The target is a bacterial DUF1330 domain-containing protein.

Target sequence: MALNPTQEQIQKLLQSGHEGPVAMVNLLTFKDKNSYLRYAAGVEKIGGEFGLKLLFWGDVVTTVIGEDVEFQTIAIMEYPSLQAFIEFASSKKYDAIKKHRIEGLESQFLVATKQLKPED

Starting minibinder sequence: SANTEKGRRLFRLLKVLLEKYPDMKEKDLDETLEKVKEETKGKIDMTDDDLEELKGEVKKMFFN

Structure prediction before any mutation:
């Protein structure tokens, strides 16, 4: 599976009209989890300067409803804006750790979401 | 970030680039960026350094 966005995918994201924080939902399948953990450590080190906040990180225990999912881990990272996401993904600091992501992942889904608040 | 104004300018340029040239090829990248420079003249004041930086971003993102 593809581990990088296409031009069309980024175009759709940037033309979505979404403003403000974006919660990036990762659904991950590993081929070398230790390599991915090196990447994750790198993100923890550099992400603060781009405003990244880890909202959730958990391994799939089991599928409770529906067919068994193929992904093994859910990670949700909040970026303060689409601009921040692009700046991070284009940065030299990200470029320096990107190989650990590519080496660690068998496949990935990355979904941009707007975090919602419960009704009061 | 350390260069928020430049970051905003590059973000606007990327949006224009992908809106107008969504199927660009790496071999045509220099030509396409010059077209965007001309098409945004007067709206986005870009430098030659901005063009090189945008080129690098596009290569990293789409053409590794």
């Amino acid at each position: 599976m593809a581990l990088n966005p296409t031009q069309e995918q980024i175009q759709k994201l940037l033309q979505s009209g979404h403003e403000g924080p974006v919660a990036m939902v990762n659904l991950l399948t590993f081929k070398d989890k230790n390599s991915y953990l090196r990447y994750a450590a790198g993100v923890e080190k550099i992400g603060g300067e781009f405003g990244l906040k880890l909202l959730f990180w958990g391994d799939v225990v089991t599928t409770v409803i529906g067919e068994d999912v193929e992904f093994q881990t859910i990670a949700i990272m909040e970026y303060p804006s689409l601009q921040a996401f692009i700046e991070f993904a284009s940065s030299k600091k990200y470029d320096a750790i990107k190989k650990h992501r590519i080496e660690g992942l068998e496949s990935q889904f990355l979904v941009a979401t707007k975090q919602l608040k419960p009704e009061d | 970030s350390a260069n928020t104004e430049k970051g905003r300018r590059l973000f606007r340029l990327l949006k224009v680039l992908l809106e107008k040239y969504p199927d660009m090829k790496e071999k045509d990248l220099d030509e396409t960026l010059e077209k965007v420079k001309e098409e945004t003249k007067g709206k986005i004041d870009m430098t030659d350094d901005d063009l090189e930086e945008l080129k690098g971003e596009v290569k990293k993102m789409f053409f590794n």

All structures and binding changes described here are computational predictions, not measurements.

## Variant 1: loop position 47

With serine in place of the binder's Thr47, predicted binding is unchanged. The swap keeps a small hydroxyl side chain in this loop and removes only a methyl group. The starting design remains the current lead, but neither it nor the variant is placed reliably on the target, so no contacts can be assigned.

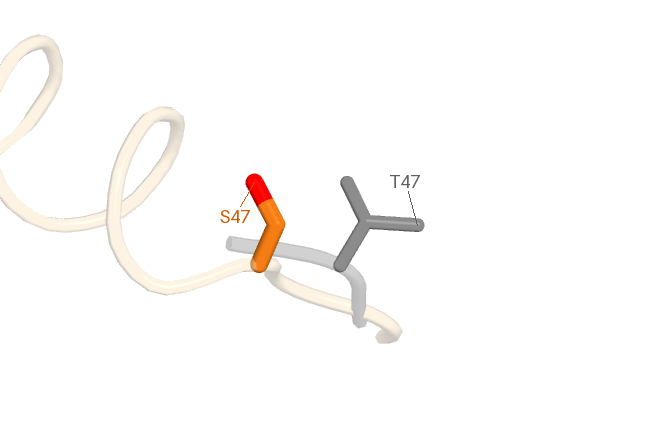
Serine in place of Thr47, with the old side chain gray and the new one orange; target residues, blue in close-ups, are too distant to be drawn here. Dashes in these pictures mark polar contacts in a single prediction; some don't hold up in repeat predictions, and the text doesn't count them.

## Variant 2: position 19, first helix

Histidine in place of the binder's Glu19 is predicted to neither stabilize nor destabilize the complex. An acid gives way to a mostly neutral ring, and the binding geometry stays uncertain. The negative charge appears to matter little in this background, and the current lead keeps glutamate.

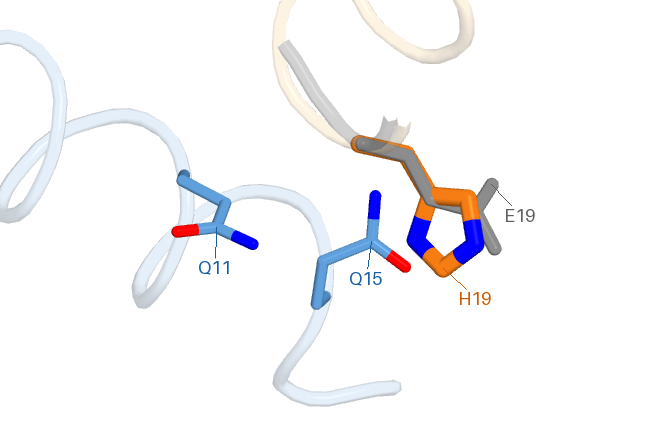
Histidine in place of Glu19, shown with target Gln11 and Gln15.

## Variant 3: loop position 23

Glutamate in place of the binder's Asp23 leaves predicted binding about the same. The side chain keeps its charge and grows by a methylene group, but the extra reach does not settle how the binder docks. The swap is not kept.

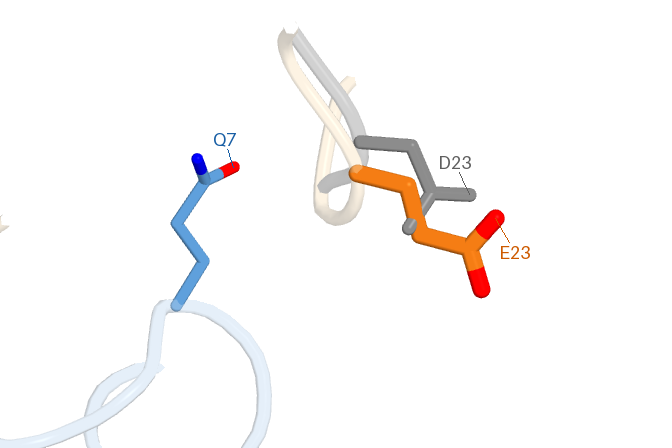
Glutamate in place of Asp23, shown with target Gln7.

## Variant 4: position 61, third helix

Arginine in place of the binder's Met61 is predicted to impair binding. Neither version has a dependable orientation on the target, so any explanation rests on chemistry. Both side chains are long and flexible, but arginine's charge would be costly to bury if this position needs to meet a nonpolar surface. Methionine stays.

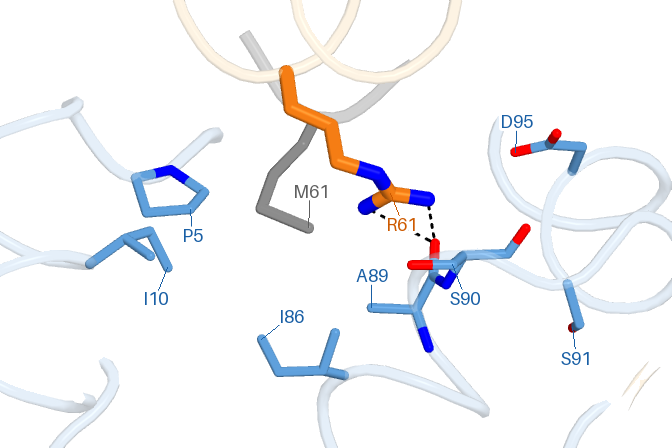
Arginine in place of Met61, with target residues including Ile10, Ile86, Ala89 and Ser90.

## Variant 5: position 62, third helix

With histidine in place of the binder's Phe62, the modelled interface deteriorates. Histidine is still a flat ring, but a smaller and more polar one, so lost hydrophobic surface is a plausible cause. The docking is too uncertain to confirm this, and the current lead retains phenylalanine.

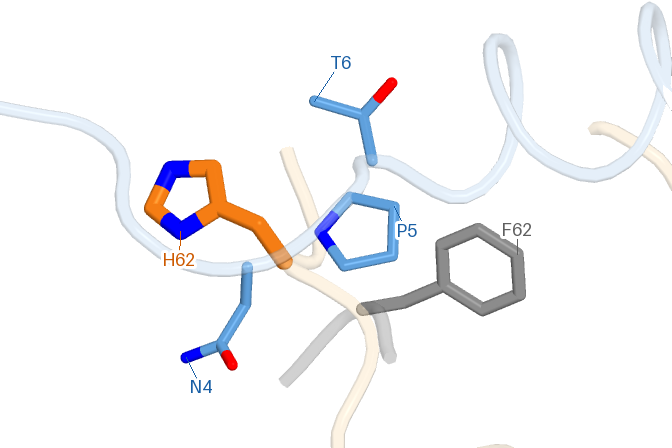
Histidine in place of Phe62, with the old binder laid onto the new pose and target Asn4, Pro5 and Thr6 drawn.

## Variant 6: loop position 23

Asparagine in place of the binder's Asp23 makes no appreciable difference to predicted binding. The amide preserves aspartate's size while removing its charge, and the binder's placement is still unresolved. Together with the glutamate variant, this suggests that neither charge nor exact length is limiting here. Asp23 is retained.

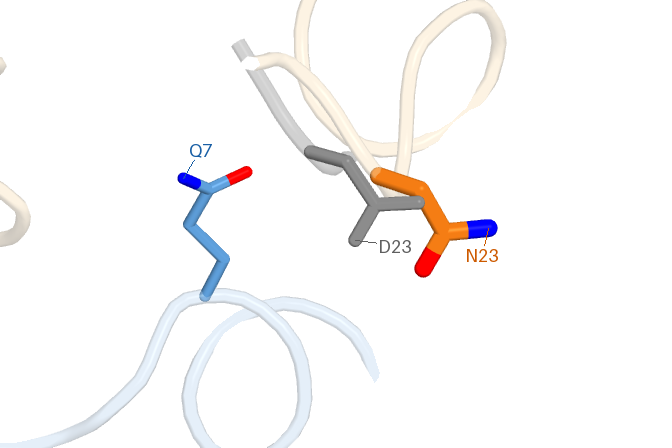
Asparagine in place of Asp23, shown with target Gln7.

## Variant 7: position 18, first helix

Histidine in place of the binder's Leu18 is predicted to destabilize the complex. There are no trustworthy contacts to compare, but a polar ring may pack poorly where a branched hydrocarbon sat, whether against the target or within the binder. The swap is dropped.

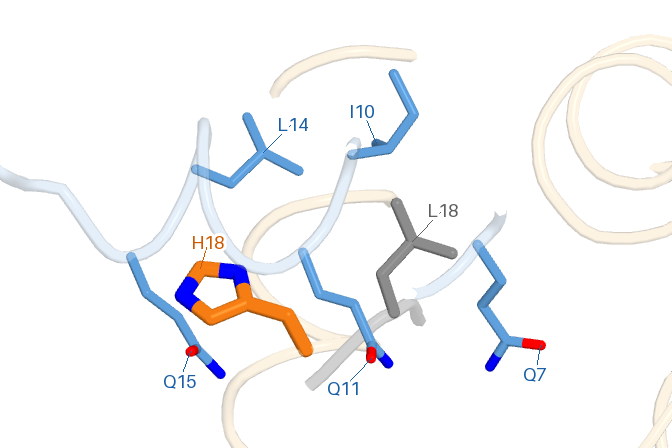
Histidine in place of Leu18, with target Gln7, Ile10, Gln11, Leu14 and Gln15.

## Variant 8: position 7, first helix

Predicted binding holds steady with histidine in place of the binder's Gly7. Adding a whole ring where there was no side chain might cause crowding, yet no penalty appears. With the binding geometry undefined in both versions, this is only weak evidence of spare room. The current lead keeps glycine.

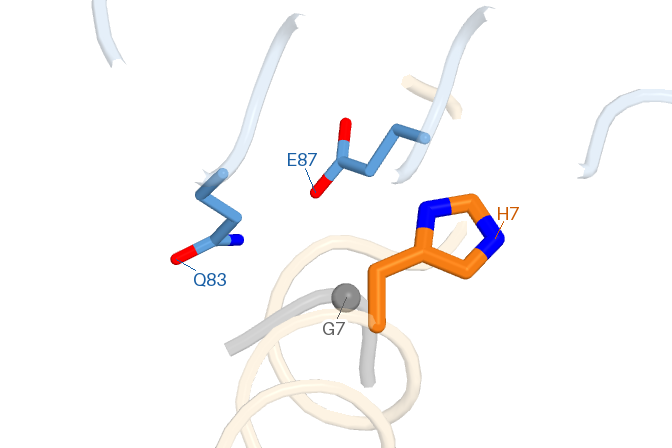
Histidine in place of Gly7, shown with target Gln83 and Glu87.

## Variant 9: position 18, first helix

With methionine in place of the binder's Leu18, predicted binding is reduced. Again the model offers no firm placement to interpret. Since nonpolar methionine and polar histidine both fall short, leucine's branched shape may matter beyond its hydrophobicity. Leucine stays.

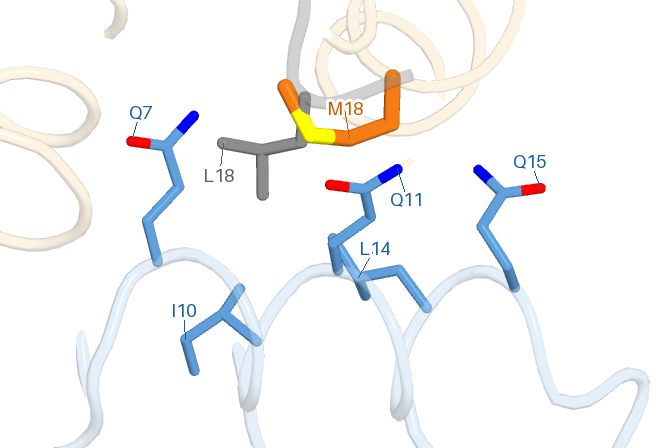
Methionine in place of Leu18, with target Gln7, Ile10, Gln11, Leu14 and Gln15.

## Variant 10: loop position 63

Glutamate in place of Phe63, near the binder's C-terminus, is predicted to impair binding. Exchanging a large aromatic group for a charged one could remove packing that steadies the end of the binder, although the uncertain structures cannot establish the cause. The current lead is unchanged.

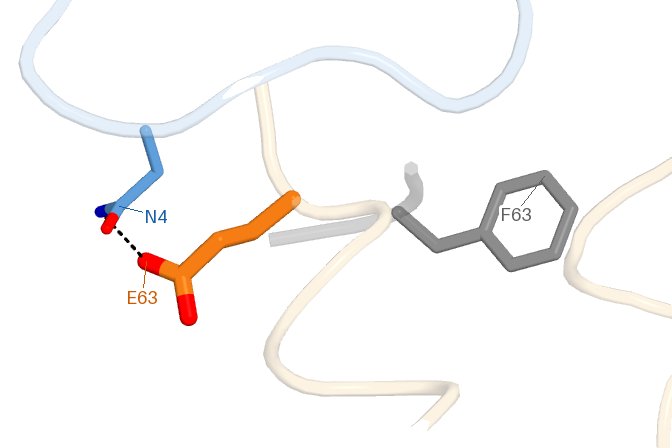
Glutamate in place of Phe63, with the old binder laid onto the new pose and target Asn4 drawn.

## Variant 11: position 11, first helix

Asparagine in place of the binder's Phe11 makes the modelled interface deteriorate. Contacts cannot be assigned with confidence on either side of the swap. Asparagine offers much less nonpolar surface and is less suited to a helix, and either property could account for the loss. Phe11 is kept.

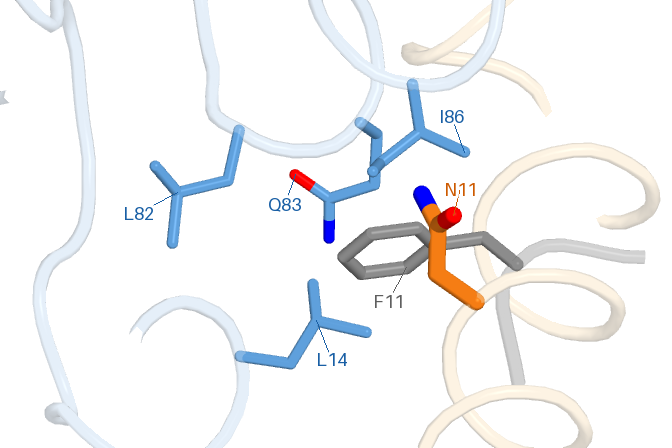
Asparagine in place of Phe11, with target Leu14, Leu82, Gln83 and Ile86.

## Variant 12: position 18, first helix

Proline in place of the binder's Leu18 is predicted to destabilize the complex. The docking remains ambiguous, but proline lacks the backbone NH needed for helical hydrogen bonding and may distort the helix. Histidine and methionine also fare worse without that defect, so losing leucine's fit is the likelier common cause. The starting design is still the current lead.

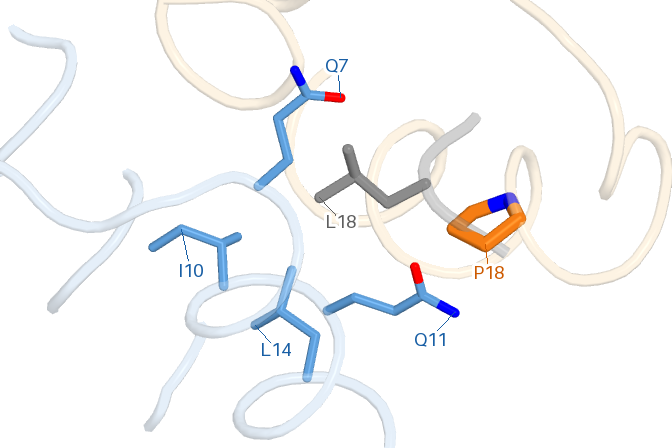
Proline in place of Leu18, with target Gln7, Ile10, Gln11 and Leu14.

## Variant 13: position 14, first helix

Phenylalanine in place of the binder's Leu14 is predicted to improve binding greatly. Where the leucine version has no well-defined position on the target, this variant docks with confidence, and the new ring rests against the target's Leu14 and Ile86.

These target residues lie in helices far apart in sequence and together present a hydrophobic patch. The larger, flatter side chain probably covers it more fully than leucine can, helping to fix the binder in one orientation. This variant becomes the current lead.

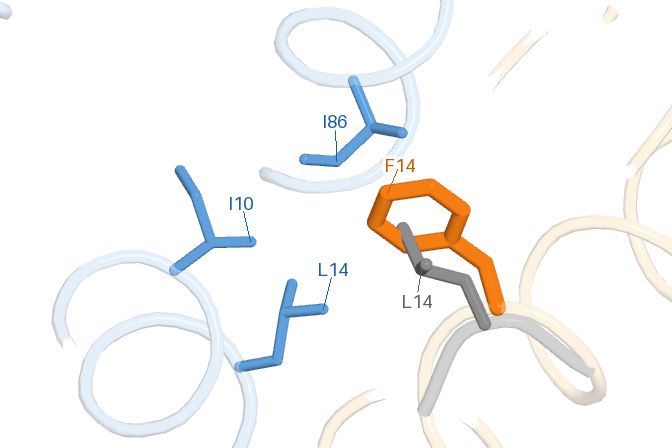
Phenylalanine in place of the binder's Leu14, with the target's Ile10, Leu14 and Ile86.

## Variant 14: position 60, third helix

With glutamine in place of the binder's Lys60, predicted binding is essentially unchanged from the new current lead. Lysine lies along target Ser90, Ser91, Lys92 and Asp95, while the shorter, neutral glutamine reaches only Ser90 and Asp95. Lysine's charge and additional contacts therefore seem to bring little net benefit, even beside an aspartate. The swap is not carried forward.

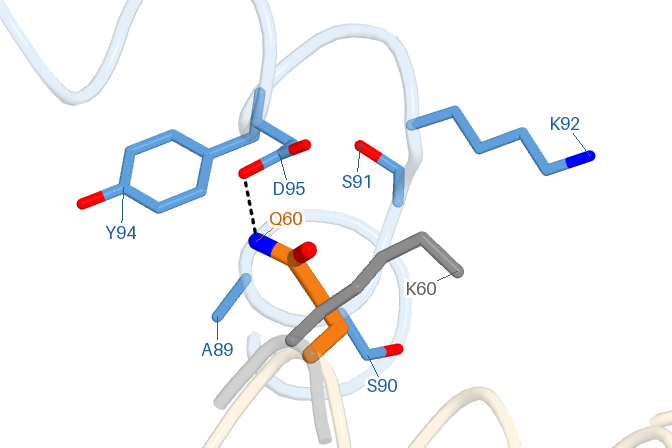
Glutamine in place of Lys60, with target residues including Ser90, Ser91, Lys92 and Asp95.

## Variant 15: position 57, third helix

Methionine in place of the binder's Glu57 is predicted to stabilize the complex. Both side chains touch target Ser90. Elsewhere, hydrogen bonds are lost between the backbone of binder Ser1 and target Glu87, and between the backbone of binder Glu19 and target Gln11.

The contacts thus do not explain the gain. One possibility is that neutral methionine is easier to shield from water at the interface than a carboxylate. Met57 joins Phe14 in the current lead.

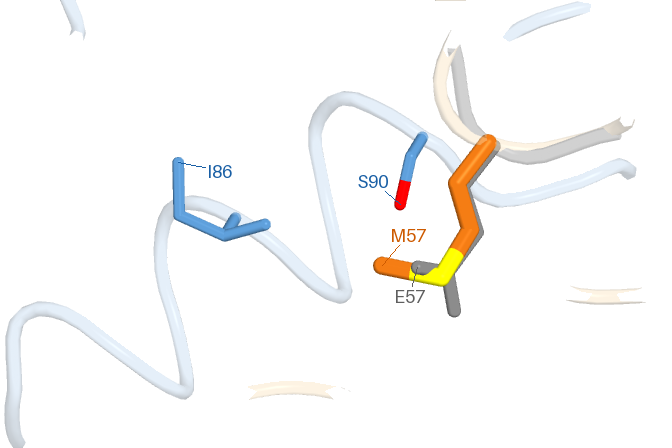
Methionine in place of Glu57, shown with target Ile86 and Ser90.

## Variant 16: position 61, third helix

Leucine in place of the binder's Met61 leaves the modelled interface about as favorable as before. Methionine sits against target Ile10, Ile86 and Ala89, whereas leucine keeps Ala89, gives up the isoleucines and meets Ser90. Meanwhile, binder Phe14 picks up target Ile10, and binder Leu18 loses touch with target Gln7.

The packing seems to redistribute at little cost. Given the earlier predicted loss with arginine, albeit in a different background, nonpolar character may matter more here than exact shape. The current lead keeps Met61.

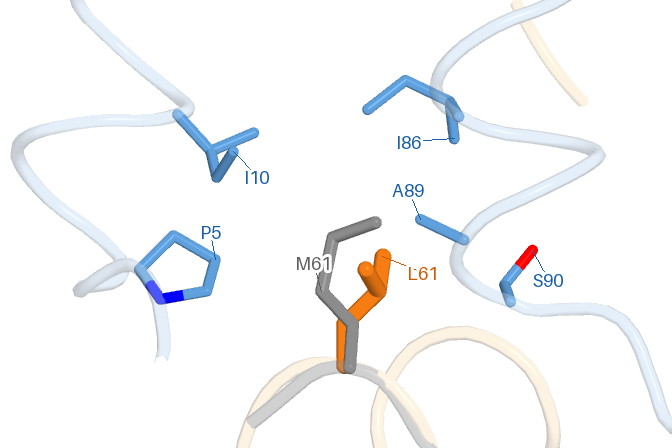
Leucine in place of Met61, with target Pro5, Ile10, Ile86, Ala89 and Ser90.

## Variant 17: position 60, third helix

With arginine in place of the binder's Lys60, predicted binding is improved. Arginine preserves lysine's contacts with target Ser91, Lys92 and Asp95, and it forms a hydrogen bond to the backbone of Ser90, a residue that lysine merely rests against. The backbone of binder Glu19 also regains its hydrogen bond to target Gln11.

Because neutral glutamine does about as well as lysine, positive charge alone is an unlikely explanation. Arginine's reach and broad hydrogen-bond donor group probably suit the backbone carbonyl available where the target helix ends. The swap is kept.

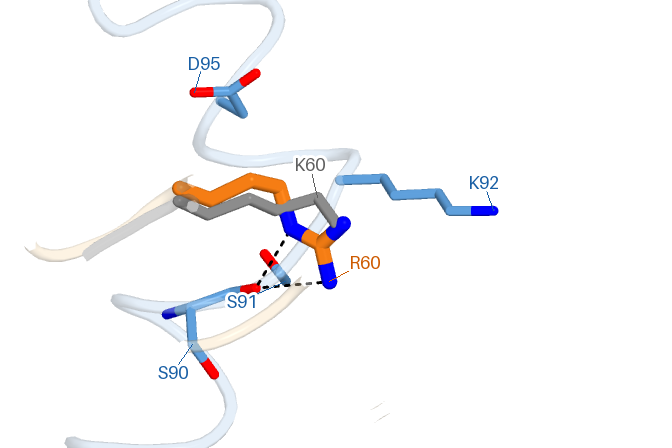
Arginine in place of Lys60, with target Ser90, Ser91, Lys92 and Asp95.

## What this target wants from a binder

The best design of the series carries phenylalanine in place of Leu14, methionine in place of Glu57 and arginine in place of Lys60. Its interface is modelled with confidence, and its predicted binding is far better than that of the start.

Final sequence: SANTEKGRRLFRLFKVLLEKYPDMKEKDLDETLEKVKEETKGKIDMTDDDLEELKGMVKRMFFN

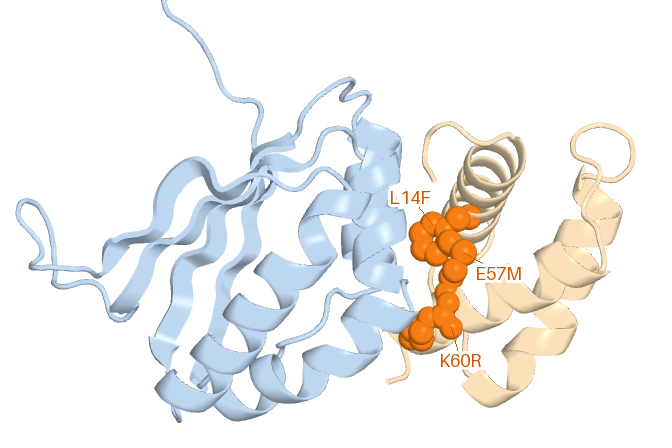
The whole final complex, with the target pale blue, the binder pale orange and the side chains that differ from the start as orange spheres.

Above all, the predictions favor hydrophobic coverage of the target patch around Ile10, Leu14 and Ile86. Binder Phe14 brings the largest predicted gain there. Beside it, binder Phe11 meets target Leu14, Leu82, Gln83 and Ile86, while binder Leu18 lies against target Gln7 and Gln11. From the binder's third helix, Met61 covers target Ile10, Ile86 and Ala89, and Phe62 meets target Thr6, Gln7 and Ile10. This arrangement offers a plausible reason, in hindsight, for the early predicted losses at these positions. The preferred binder has phenylalanine at 11, 14 and 62, leucine at 18, and methionine or leucine at 61.

Around target Ser90, the predictions favor methionine over glutamate at binder position 57, and arginine at 60 to reach the target backbone. Binder Gly7, Glu19 and Asp23 use their own backbones to hydrogen-bond with target Gln83, Gln11 and Gln7, respectively. That may be why their side chains seem replaceable, although they are tested only in the poorly docked starting design.

The swaps to avoid, by these predictions, are polar or charged replacements for the binder's Phe11, Met61, Phe62 and Phe63, even though Phe63 has no target contact in the final model. At Leu18, the predictions disfavor histidine, proline and even the seemingly conservative methionine.